# Fitting a nanobody to the strand and helix of an acetyltransferase

The surface this nanobody covers is the target's N-terminal strand, the loops nearby, and one face of a neighbouring helix. The target is an N-acetyltransferase domain-containing protein from Gammaproteobacteria. All structures and binding outcomes here are computed, and none has been measured.

Target sequence: MEITIRLIETESIEDKGIFETLFREYLSGFSVELDLSVIAQLFALPYLHGFISFVDNKPAGFAVCFESFSTYRAQRVMNIHDFMVSDNFRGKGVGKAQLNGIEQYCRDNDYLKITLEVGDDNVAAKKLYSSLDYEDYRLVLKGQQHWQKYLN

Starting nanobody: QVQLVETGGGLVQAGGSLRLSCAASGRTSSLPIMAWFRQAPGTEREFVALINKSGDAQYADSVKGRFVISRDNDKNMAYLQMNSLKSEDTAIYYCGATKDYIISTSVSPSLFDYWGQGTQVTVSS

In silico complex, binder last:
């Protein structure tokens, strides 16, 4: 079983088509219809880093990542916003391989760290992330809070 | 696009050494993996070694301990140091490159987007 991870080239018609198919599957799990204008807007963002995973050259999953910058460390930070493994490829280690590939990309490009958000009740995802040495931000940086205000 | 050019092939006696070089040109900033493959007459192209930008390498079992792959990211070069050469190492050696990160231990030619023209290595007894 051959597993590869590709950084999406936003000008690639092929990469975009593969992403659309996977993203449609992902959204169907939330009973959300795909809006193609969202993909067009997403691919126009200069800080987007999208990834597609392949198993034996067949599309198997994707990640939508956005970069930011740590002014304290003068290094970029990669946030994994959406993370998906296709139903046809679950239970085959694709999720772990996808994380390893994103990590290798980040190491190659001198990123400081990778961040993500996981639901408190998502035991399977938390186990996966822990197995790759991800840690709960709240436990490491005591006293820091994340606040928000909706503007709509 | 990426162009790959191999050099350093030639004739060598068994037990000898050769060093192959692969120069990449063009859009080389998107080459996470560079690799060497080889093909003997009447066989399929087979994996020899690969290396990522961080210098982590993976080898075919048949060459472990004898061959060393290395990479110079600034010069867009990959190298294959071949030591303790055997007659079965006789082949055309191809440099390959891909824009994909390879996570599995299984590595086939189909994973690679770009190829050089090859350089002949002949090991005489």
């Amino acid at each position: 079983m051959e597993i590869t991870i590709r950084l999406i080239e936003t000008e690639s018609i092929e990469d975009k088509g593969i992403f659309e198919t996977l993203f449609r599957e992902y959204l169907s799990g939330f009973s959300v219809e795909l809006d193609l204008s969202v993909i067009a807007q997403l691919f126009a963002l200069p800080y987007l880093h999208g990834f597609i995973s392949f198993v034996d050259n067949k599309p198997a999953g994707f990640a939508v990542c956005f970069e930011s910058f740590s002014t304290y460390r003068a290094q970029r930070v990669m946030n994994i916003h959406d993370f998906m493994v296709s139903d046809n490829f679950r239970g085959k280690g694709v999720g772990k391989a996808q994380l390893n590939g994103i990590e290798q990309y980040c190491r190659d490009n001198d990123y400081l760290k990778i961040t993500l958000e996981v639901g408190d009740d998502n035991v399977a995802a938390k186990k996966l992330y822990s197995s790759l040495d991800y840690e709960d931000y709240r436990l490491v940086l005591k006293g820091q809070q994340h606040w928000q205000k909706y503007l709509n | 696009q990426v162009q790959l050019v191999e050099t350093g092939g030639g004739l060598v006696q068994a037990g000898g050494s050769l060093r192959l070089s692969c120069a990449a040109s063009g859009r080389t900033s998107s080459l996470p993996i560079m690799a060497w493959f080889r093909q003997a007459p009447g066989t399929e192209r087979e994996f020899v070694a690969l290396i990522n930008k961080s210098g982590d390498a993976q080898y075919a079992d048949s060459v472990k301990g004898r061959f060393v792959i290395s990479r110079d990211n600034d010069k867009n070069m990959a190298y294959l140091q071949m030591n303790s050469l055997k007659s079965e190492d006789t082949a055309i050696y191809y440099c390959g490159a891909t824009k994909d990160y390879i996570i599995s231990t299984s590595v086939s030619p189909s994973l690679f987007d770009y190829w050089g023209q090859g350089t002949q290595v002949t090991v005489s007894s």

Residues are numbered sequentially along each chain, without an antibody numbering scheme. At the start, the binder's CDR3 pairs with the target's strand at I3 and I5, while CDR2 meets the target's helix at Q104 and D108. Each design is made from the current lead and compared with it.

## 1. S54→A, Y101→W, I103→D

The change to S54→A in CDR2, with Y101→W and I103→D in CDR3, seems to hurt predicted binding badly, and is dropped. No reliable complex emerges.

In the current lead, binder S54 and Y101 both hydrogen-bond to the target's D108, and binder I103 nestles against the target's I5, A97, N100 and G101. Losing hydroxyls and putting a charge in that largely nonpolar spot could both be costly, but their effects cannot be separated.

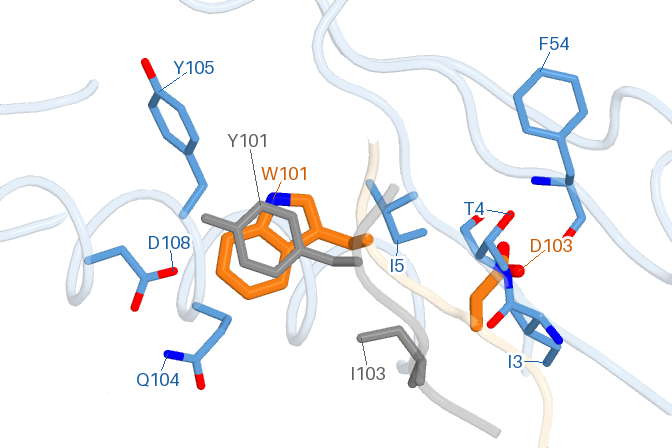
Y101→W and I103→D, overlaid on the earlier pose near target I3, I5, Y105 and D108, with old side chains gray, new ones orange and target residues blue. The close-ups each come from a single predicted structure, whose polar contacts are dashed; the description keeps to bonds found in a majority of the models.

## 2. S30→I, N52→I, Q58→R, S106→T

The predicted outcome of S30→I, N52→I, Q58→R and S106→T is better engagement of the target. This becomes the current lead.

In CDR2, position 52 trades a hydrogen bond to the target's Q104 for packing against its D108, and binder S54 also lets go of Q104. Position 106 still only grazes the target's M1 and E2, while 30 and 58 stay out of steady contact. Elsewhere, binder R27 and K99 gain salt bridges to the target's E9 and D15 respectively, and binder K53 hydrogen-bonds to its N109. These may explain the gain, though no single edit can claim it.

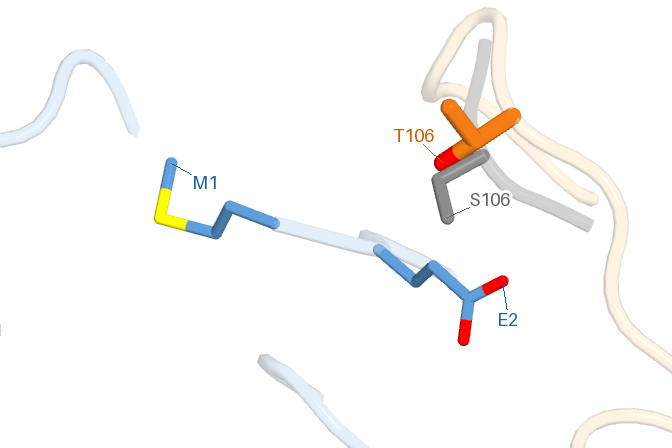
S106→T beside target M1 and E2.

## 3. R27→H, I52→F, K99→R, S108→G

From what the model says, combining R27→H, I52→F, K99→R and S108→G likely diminishes binding. The current lead stays.

In CDR1, the shorter, mostly neutral histidine loses the salt bridge to the target's E9. Binder G108 keeps its backbone hydrogen bond to the target's E2 but has no hydroxyl to offer. Binder F52 shifts from the target's D108 to Q104, while binder R99 keeps the lysine's salt bridges and adds a bond to the target's L7 backbone. The losses apparently outweigh the gains.

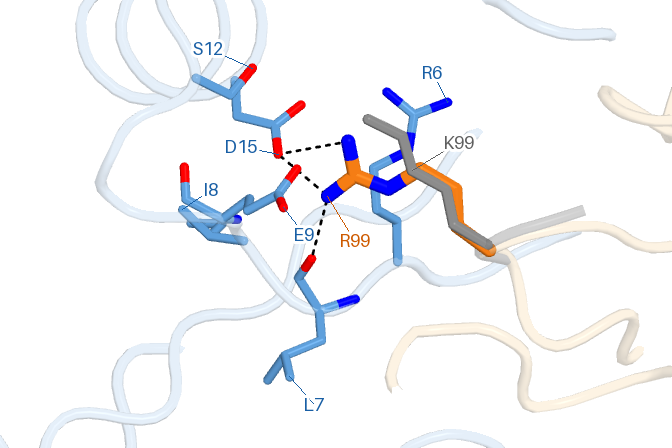
K99→R among target R6, L7, E9 and D15.

## 4. D100→N, S104→G, V107→S, L111→Y

Swapping in D100→N, S104→G, V107→S and L111→Y, all in CDR3, is predicted to leave a far weaker binder. It finds no dependable pose and is discarded.

Binder D100 had formed a salt bridge with the target's R6, which neutral asparagine cannot do. Glycine at 104 may loosen the pairing with the target's I3, and tyrosine may crowd the spot where binder L111 rested on the target's E2 and T4. Any of these could contribute.

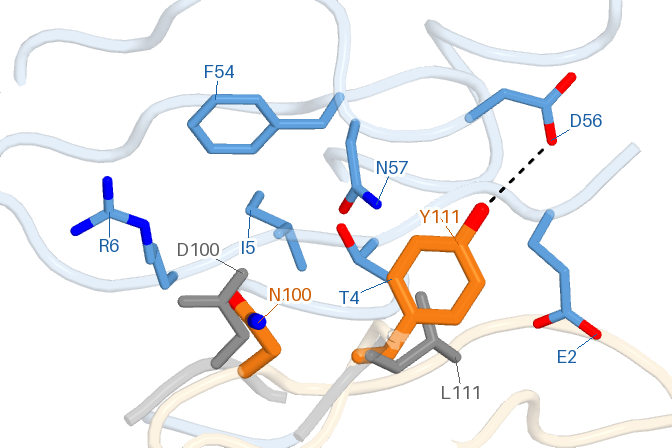
D100→N and L111→Y near target E2, T4, R6 and N57.

## 5. K99→Y, Y101→F, T106→V

Per the model, the set K99→Y, Y101→F and T106→V probably lowers affinity sharply. The binder cannot be placed with confidence, and the current lead stands.

Each edit removes a charge or a hydroxyl. Binder K99 had bridged to the target's E9 and D15, and binder Y101 had hydrogen-bonded to its D108. Stripping these partners from an acidic surface is a plausible cause.

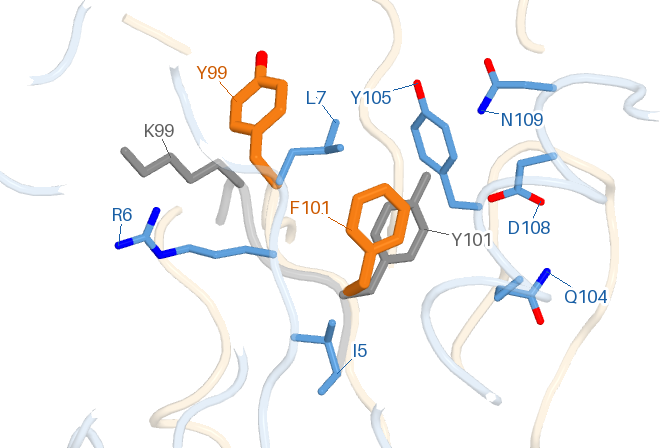
Y101→F and K99→Y near target I5, R6, Y105 and D108.

## 6. S104→T

The S104→T change seems to hurt a great deal, leaving no trustworthy predicted complex. It is not kept.

Binder S104 pairs backbone to backbone with the target's I3, and its hydroxyl also reaches that backbone. Threonine retains the hydroxyl and adds only a methyl group, so the contacts do not explain so large a drop.

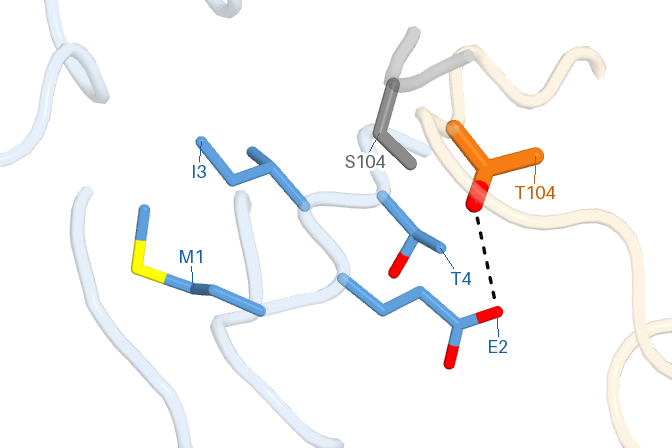
S104→T beside target M1, E2, I3 and T4.

## 7. K53→R, Y101→F, S104→T, T106→G

The computed outcome of K53→R, Y101→F, S104→T and T106→G is a large loss of engagement. The pose is unresolved, and nothing carries forward.

This design includes the threonine that was enough to upset the current lead alone, so it says little about the rest. It also alters binder K53, which bonded to the target's N109, and again removes the tyrosine hydroxyl facing the target's D108.

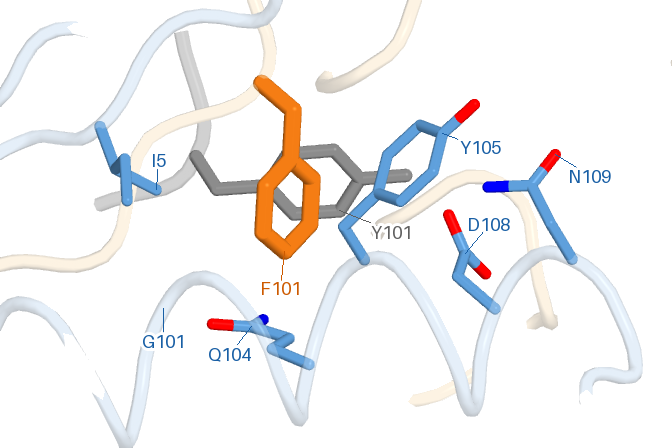
Y101→F, overlaid on the earlier pose near target Q104, Y105 and D108.

## 8. A57→T

From what the model says, A57→T likely has no real effect on binding, so the current lead keeps its alanine.

Neither residue at this CDR2 position holds a steady contact with the target. The salt bridge from binder R27 to the target's E9 disappears at no evident cost, suggesting that it is dispensable here.

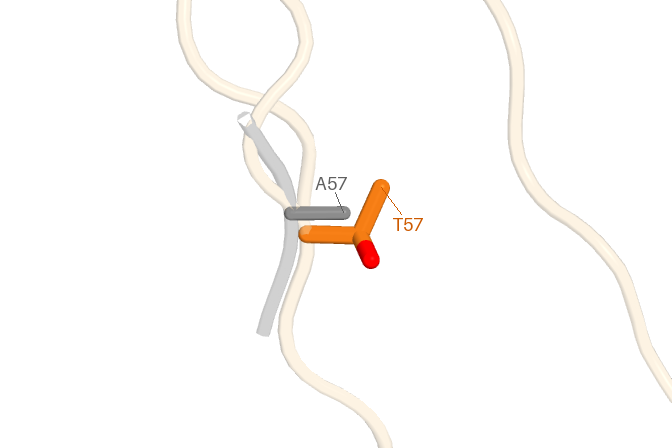
A57→T, with no target residue close enough to draw.

## 9. I52→V, Y101→H, I102→Y, I103→V

Swapping in I52→V, Y101→H, I102→Y and I103→V is expected to make a much weaker binder. No convincing complex forms, and the edits are dropped.

Binder I103 had fitted between the target's strand (I3 to I5) and helix (A97 and G101). Valine may underfill that space, and histidine may fall short of the target's D108. With positions 52 and 102 changing too, the cause stays open.

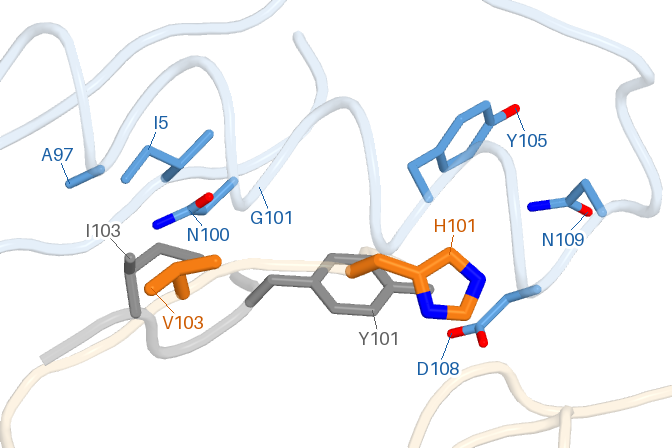
I103→V and Y101→H near target I5, A97, G101 and Y105.

## 10. V107→N

Per the model, V107→N probably lowers affinity steeply. The pose becomes uncertain, and valine stays.

Binder V107 only brushes the target's E2, so direct contacts cannot account for this. Perhaps its nonpolar side chain supports the shape of CDR3 in a way that asparagine cannot.

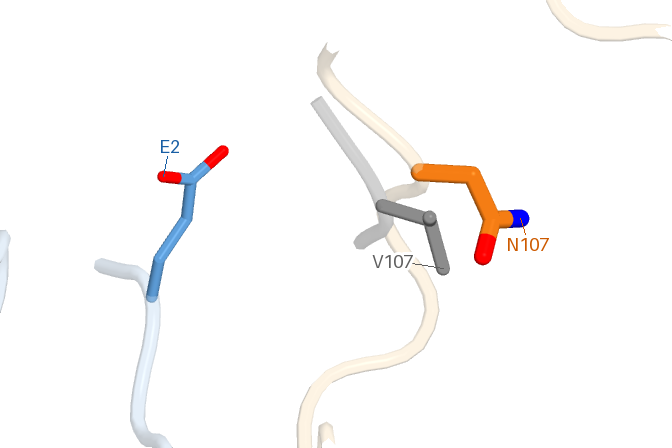
V107→N beside target E2.

## 11. S104→T, T105→P, F112→I

The change to S104→T, T105→P and F112→I seems to help predicted binding, and all three enter the current lead.

Binder T104 makes the same contacts with the target's E2 and I3 as serine did, and binder T106 gains a hydrogen bond to E2. Positions 105 and 112 have no steady target contact before or after.

The threonine that was so damaging alone is therefore acceptable in this company. Proline restricts the backbone and may set the loop in a suitable shape, although F112→I could matter just as much.

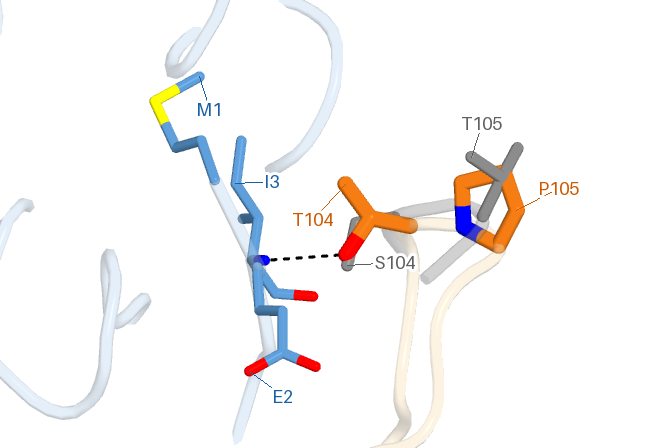
S104→T and T105→P beside target M1, E2 and I3.

## 12. I33→T

The predicted outcome of I33→T is an improvement in engagement, making this the current lead.

This CDR1 position has no steady contact with the target as either residue. The interface even sheds some packing, from binder I103 on the target's T4 and binder T104 on its E2. The edit alone produces the gain, but the contacts do not show how.

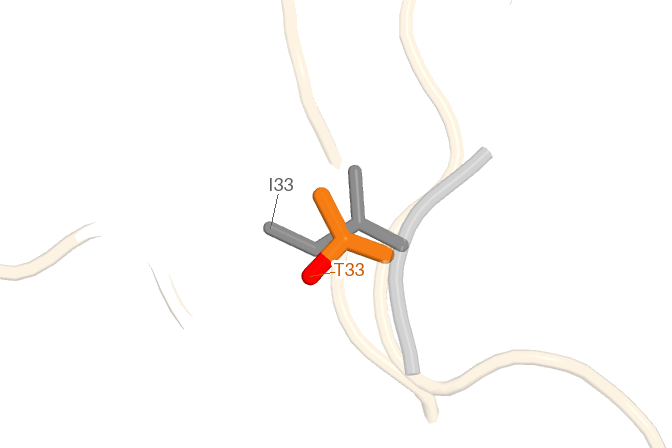
I33→T, with no target residue within drawing range.

## 13. S54→T, Y101→W, I102→P

From what the model says, S54→T with Y101→W and I102→P likely diminishes binding severely. No pose is credible, and the current lead holds.

Binder S54 had gripped the target's D108, and binder I102 had lain against its T4. Proline could distort the stretch of CDR3 that pairs with the target's strand, while tryptophan brings extra bulk and no hydroxyl to the helix face.

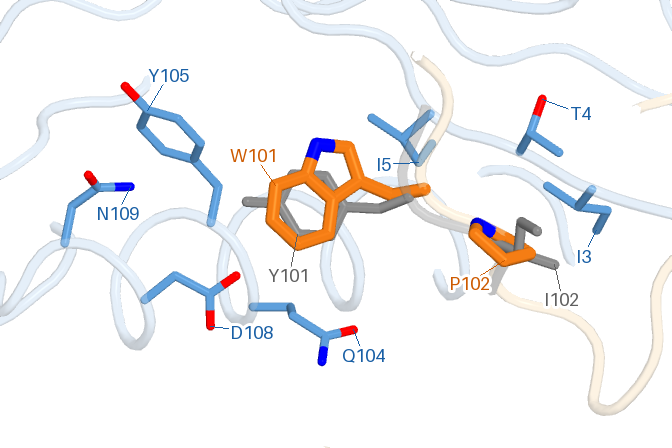
Y101→W and I102→P near target T4, I5, Y105 and D108.

## 14. R27→K, D100→G, Y101→K

Swapping in R27→K, D100→G and Y101→K should, by prediction, leave a far weaker binder. It has no well-defined pose and is set aside.

Lysine at 27 preserves the charge facing the target's E9. The CDR3 edits are more drastic: glycine removes the acid paired with the target's R6, and lysine replaces the ring lying against its Q104 and Y105. They are the likelier causes.

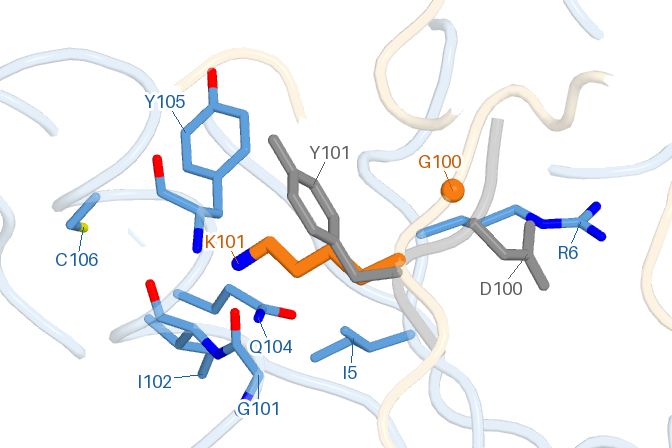
Y101→K and D100→G, overlaid on the earlier pose near target I5, R6, Q104 and Y105.

## 15. I52→N, D100→E, Y101→F, T104→S

Per the model, the combination I52→N, D100→E, Y101→F and T104→S probably lowers affinity greatly, and it is not adopted.

Much of the strand interface survives. Binder E100 keeps the salt bridge to the target's R6, and binder S104 still pairs with its I3. However, binder F101 and N52 both lose contact with the target's D108, and binder K53 loses its backbone bond there. Binder K99 also parts from the target's D15. A weakened hold on D108 is a reasonable explanation, though no edit is isolated.

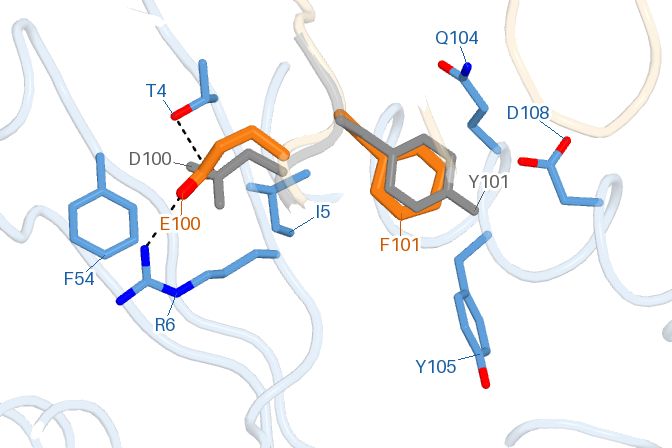
Y101→F and D100→E near target T4, R6, Y105 and D108.

## 16. V107→T

The V107→T change seems to hurt predicted binding heavily, so valine remains.

Threonine has nearly the shape of valine and grazes the target's E2 just as lightly. The losses appear in CDR2, where binder I52, K53 and S54 each give up a contact with the target's D108. Together with the asparagine result, this suggests that position 107 needs a nonpolar side chain, perhaps to keep the binder seated properly.

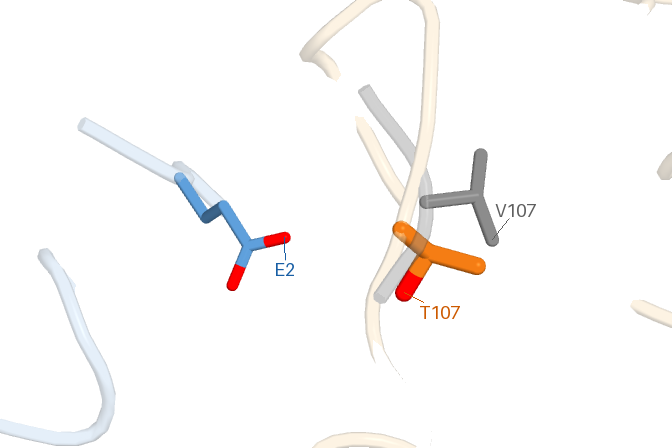
V107→T next to target E2.

## 17. D100→L, Y101→R, S110→A

The modelled outcome of D100→L, Y101→R and S110→A is a major loss of engagement. No reliable arrangement appears, and the current lead is unchanged.

Leucine cannot form a salt bridge with the target's R6. Arginine might pair with the target's D108, but it gives up the tyrosine ring. Binder S110 reached the target's N57 through its backbone, which alanine retains, making that edit the least likely cause.

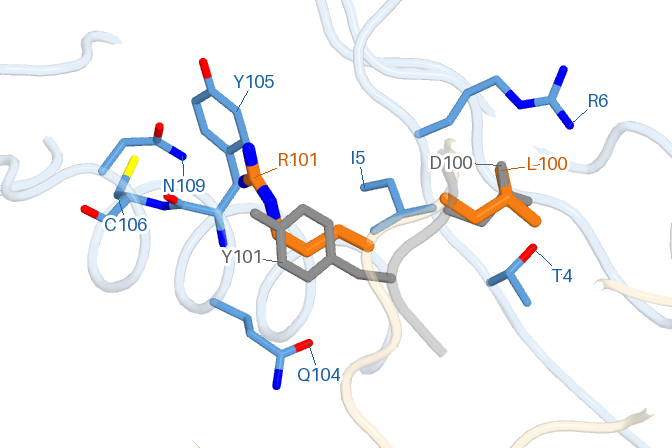
Y101→R and D100→L, overlaid on the earlier pose near target T4, R6, Q104 and Y105.

## 18. S54→W, T106→I, S108→G, L111→V

From what the model says, S54→W, T106→I, S108→G and L111→V together likely diminish binding by a wide margin. They are dropped.

Binder W54 leans on the target's D108 without serine's hydrogen bonds, and binder I52 and K53 lose contacts on the helix. Binder I106 and G108 lack the hydroxyls that bonded to the target's E2, while the shorter V111 only skims E2 and T4. The design probably suffers from loosening at both strand and helix.

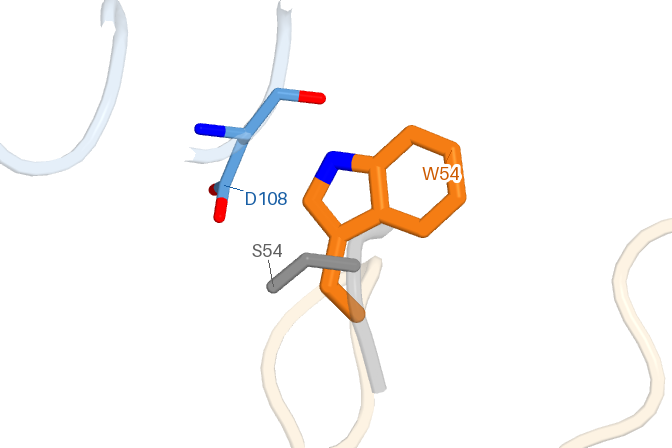
S54→W against target D108.

## What this target wants

The best design is number 12, which has a confident modelled interface and is predicted to bind far better than the start. It carries S30→I, I33→T, N52→I, Q58→R, S104→T, T105→P, S106→T and F112→I.

Final nanobody: QVQLVETGGGLVQAGGSLRLSCAASGRTSILPTMAWFRQAPGTEREFVALIIKSGDARYADSVKGRFVISRDNDKNMAYLQMNSLKSEDTAIYYCGATKDYIITPTVSPSLIDYWGQGTQVTVSS

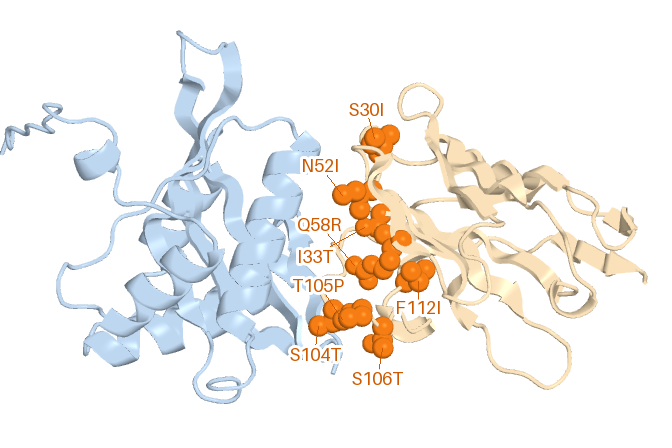
The final complex, with the target pale blue, the binder pale orange and the side chains changed from the start as orange spheres.

The predictions favor a CDR3 that pairs with the target's strand, through the backbone of binder 101 at I5 and of binder 103 and 104 at I3. They favor aspartate at 100 facing the target's R6, tyrosine at 101 reaching its D108, and isoleucine at 103 between strand and helix. Every design replacing one of these fares far worse, although each also carries other edits.

Around that core, the predictions favor a positive residue at binder 99 for the target's E9 and D15, and small hydroxyl side chains at 106 and 108 for its E2, with leucine at 111 alongside. In CDR2, isoleucine at 52, lysine at 53 and serine at 54 hold the helix around the target's D108.

Positions with little or no contact matter too. The predictions favor threonine at binder 33, valine at 107, and threonine at 104 when accompanied by P105 and I112. They argue against polar residues at 107, against introducing T104 alone, and against stripping away the groups that meet the target's E2, R6 and D108.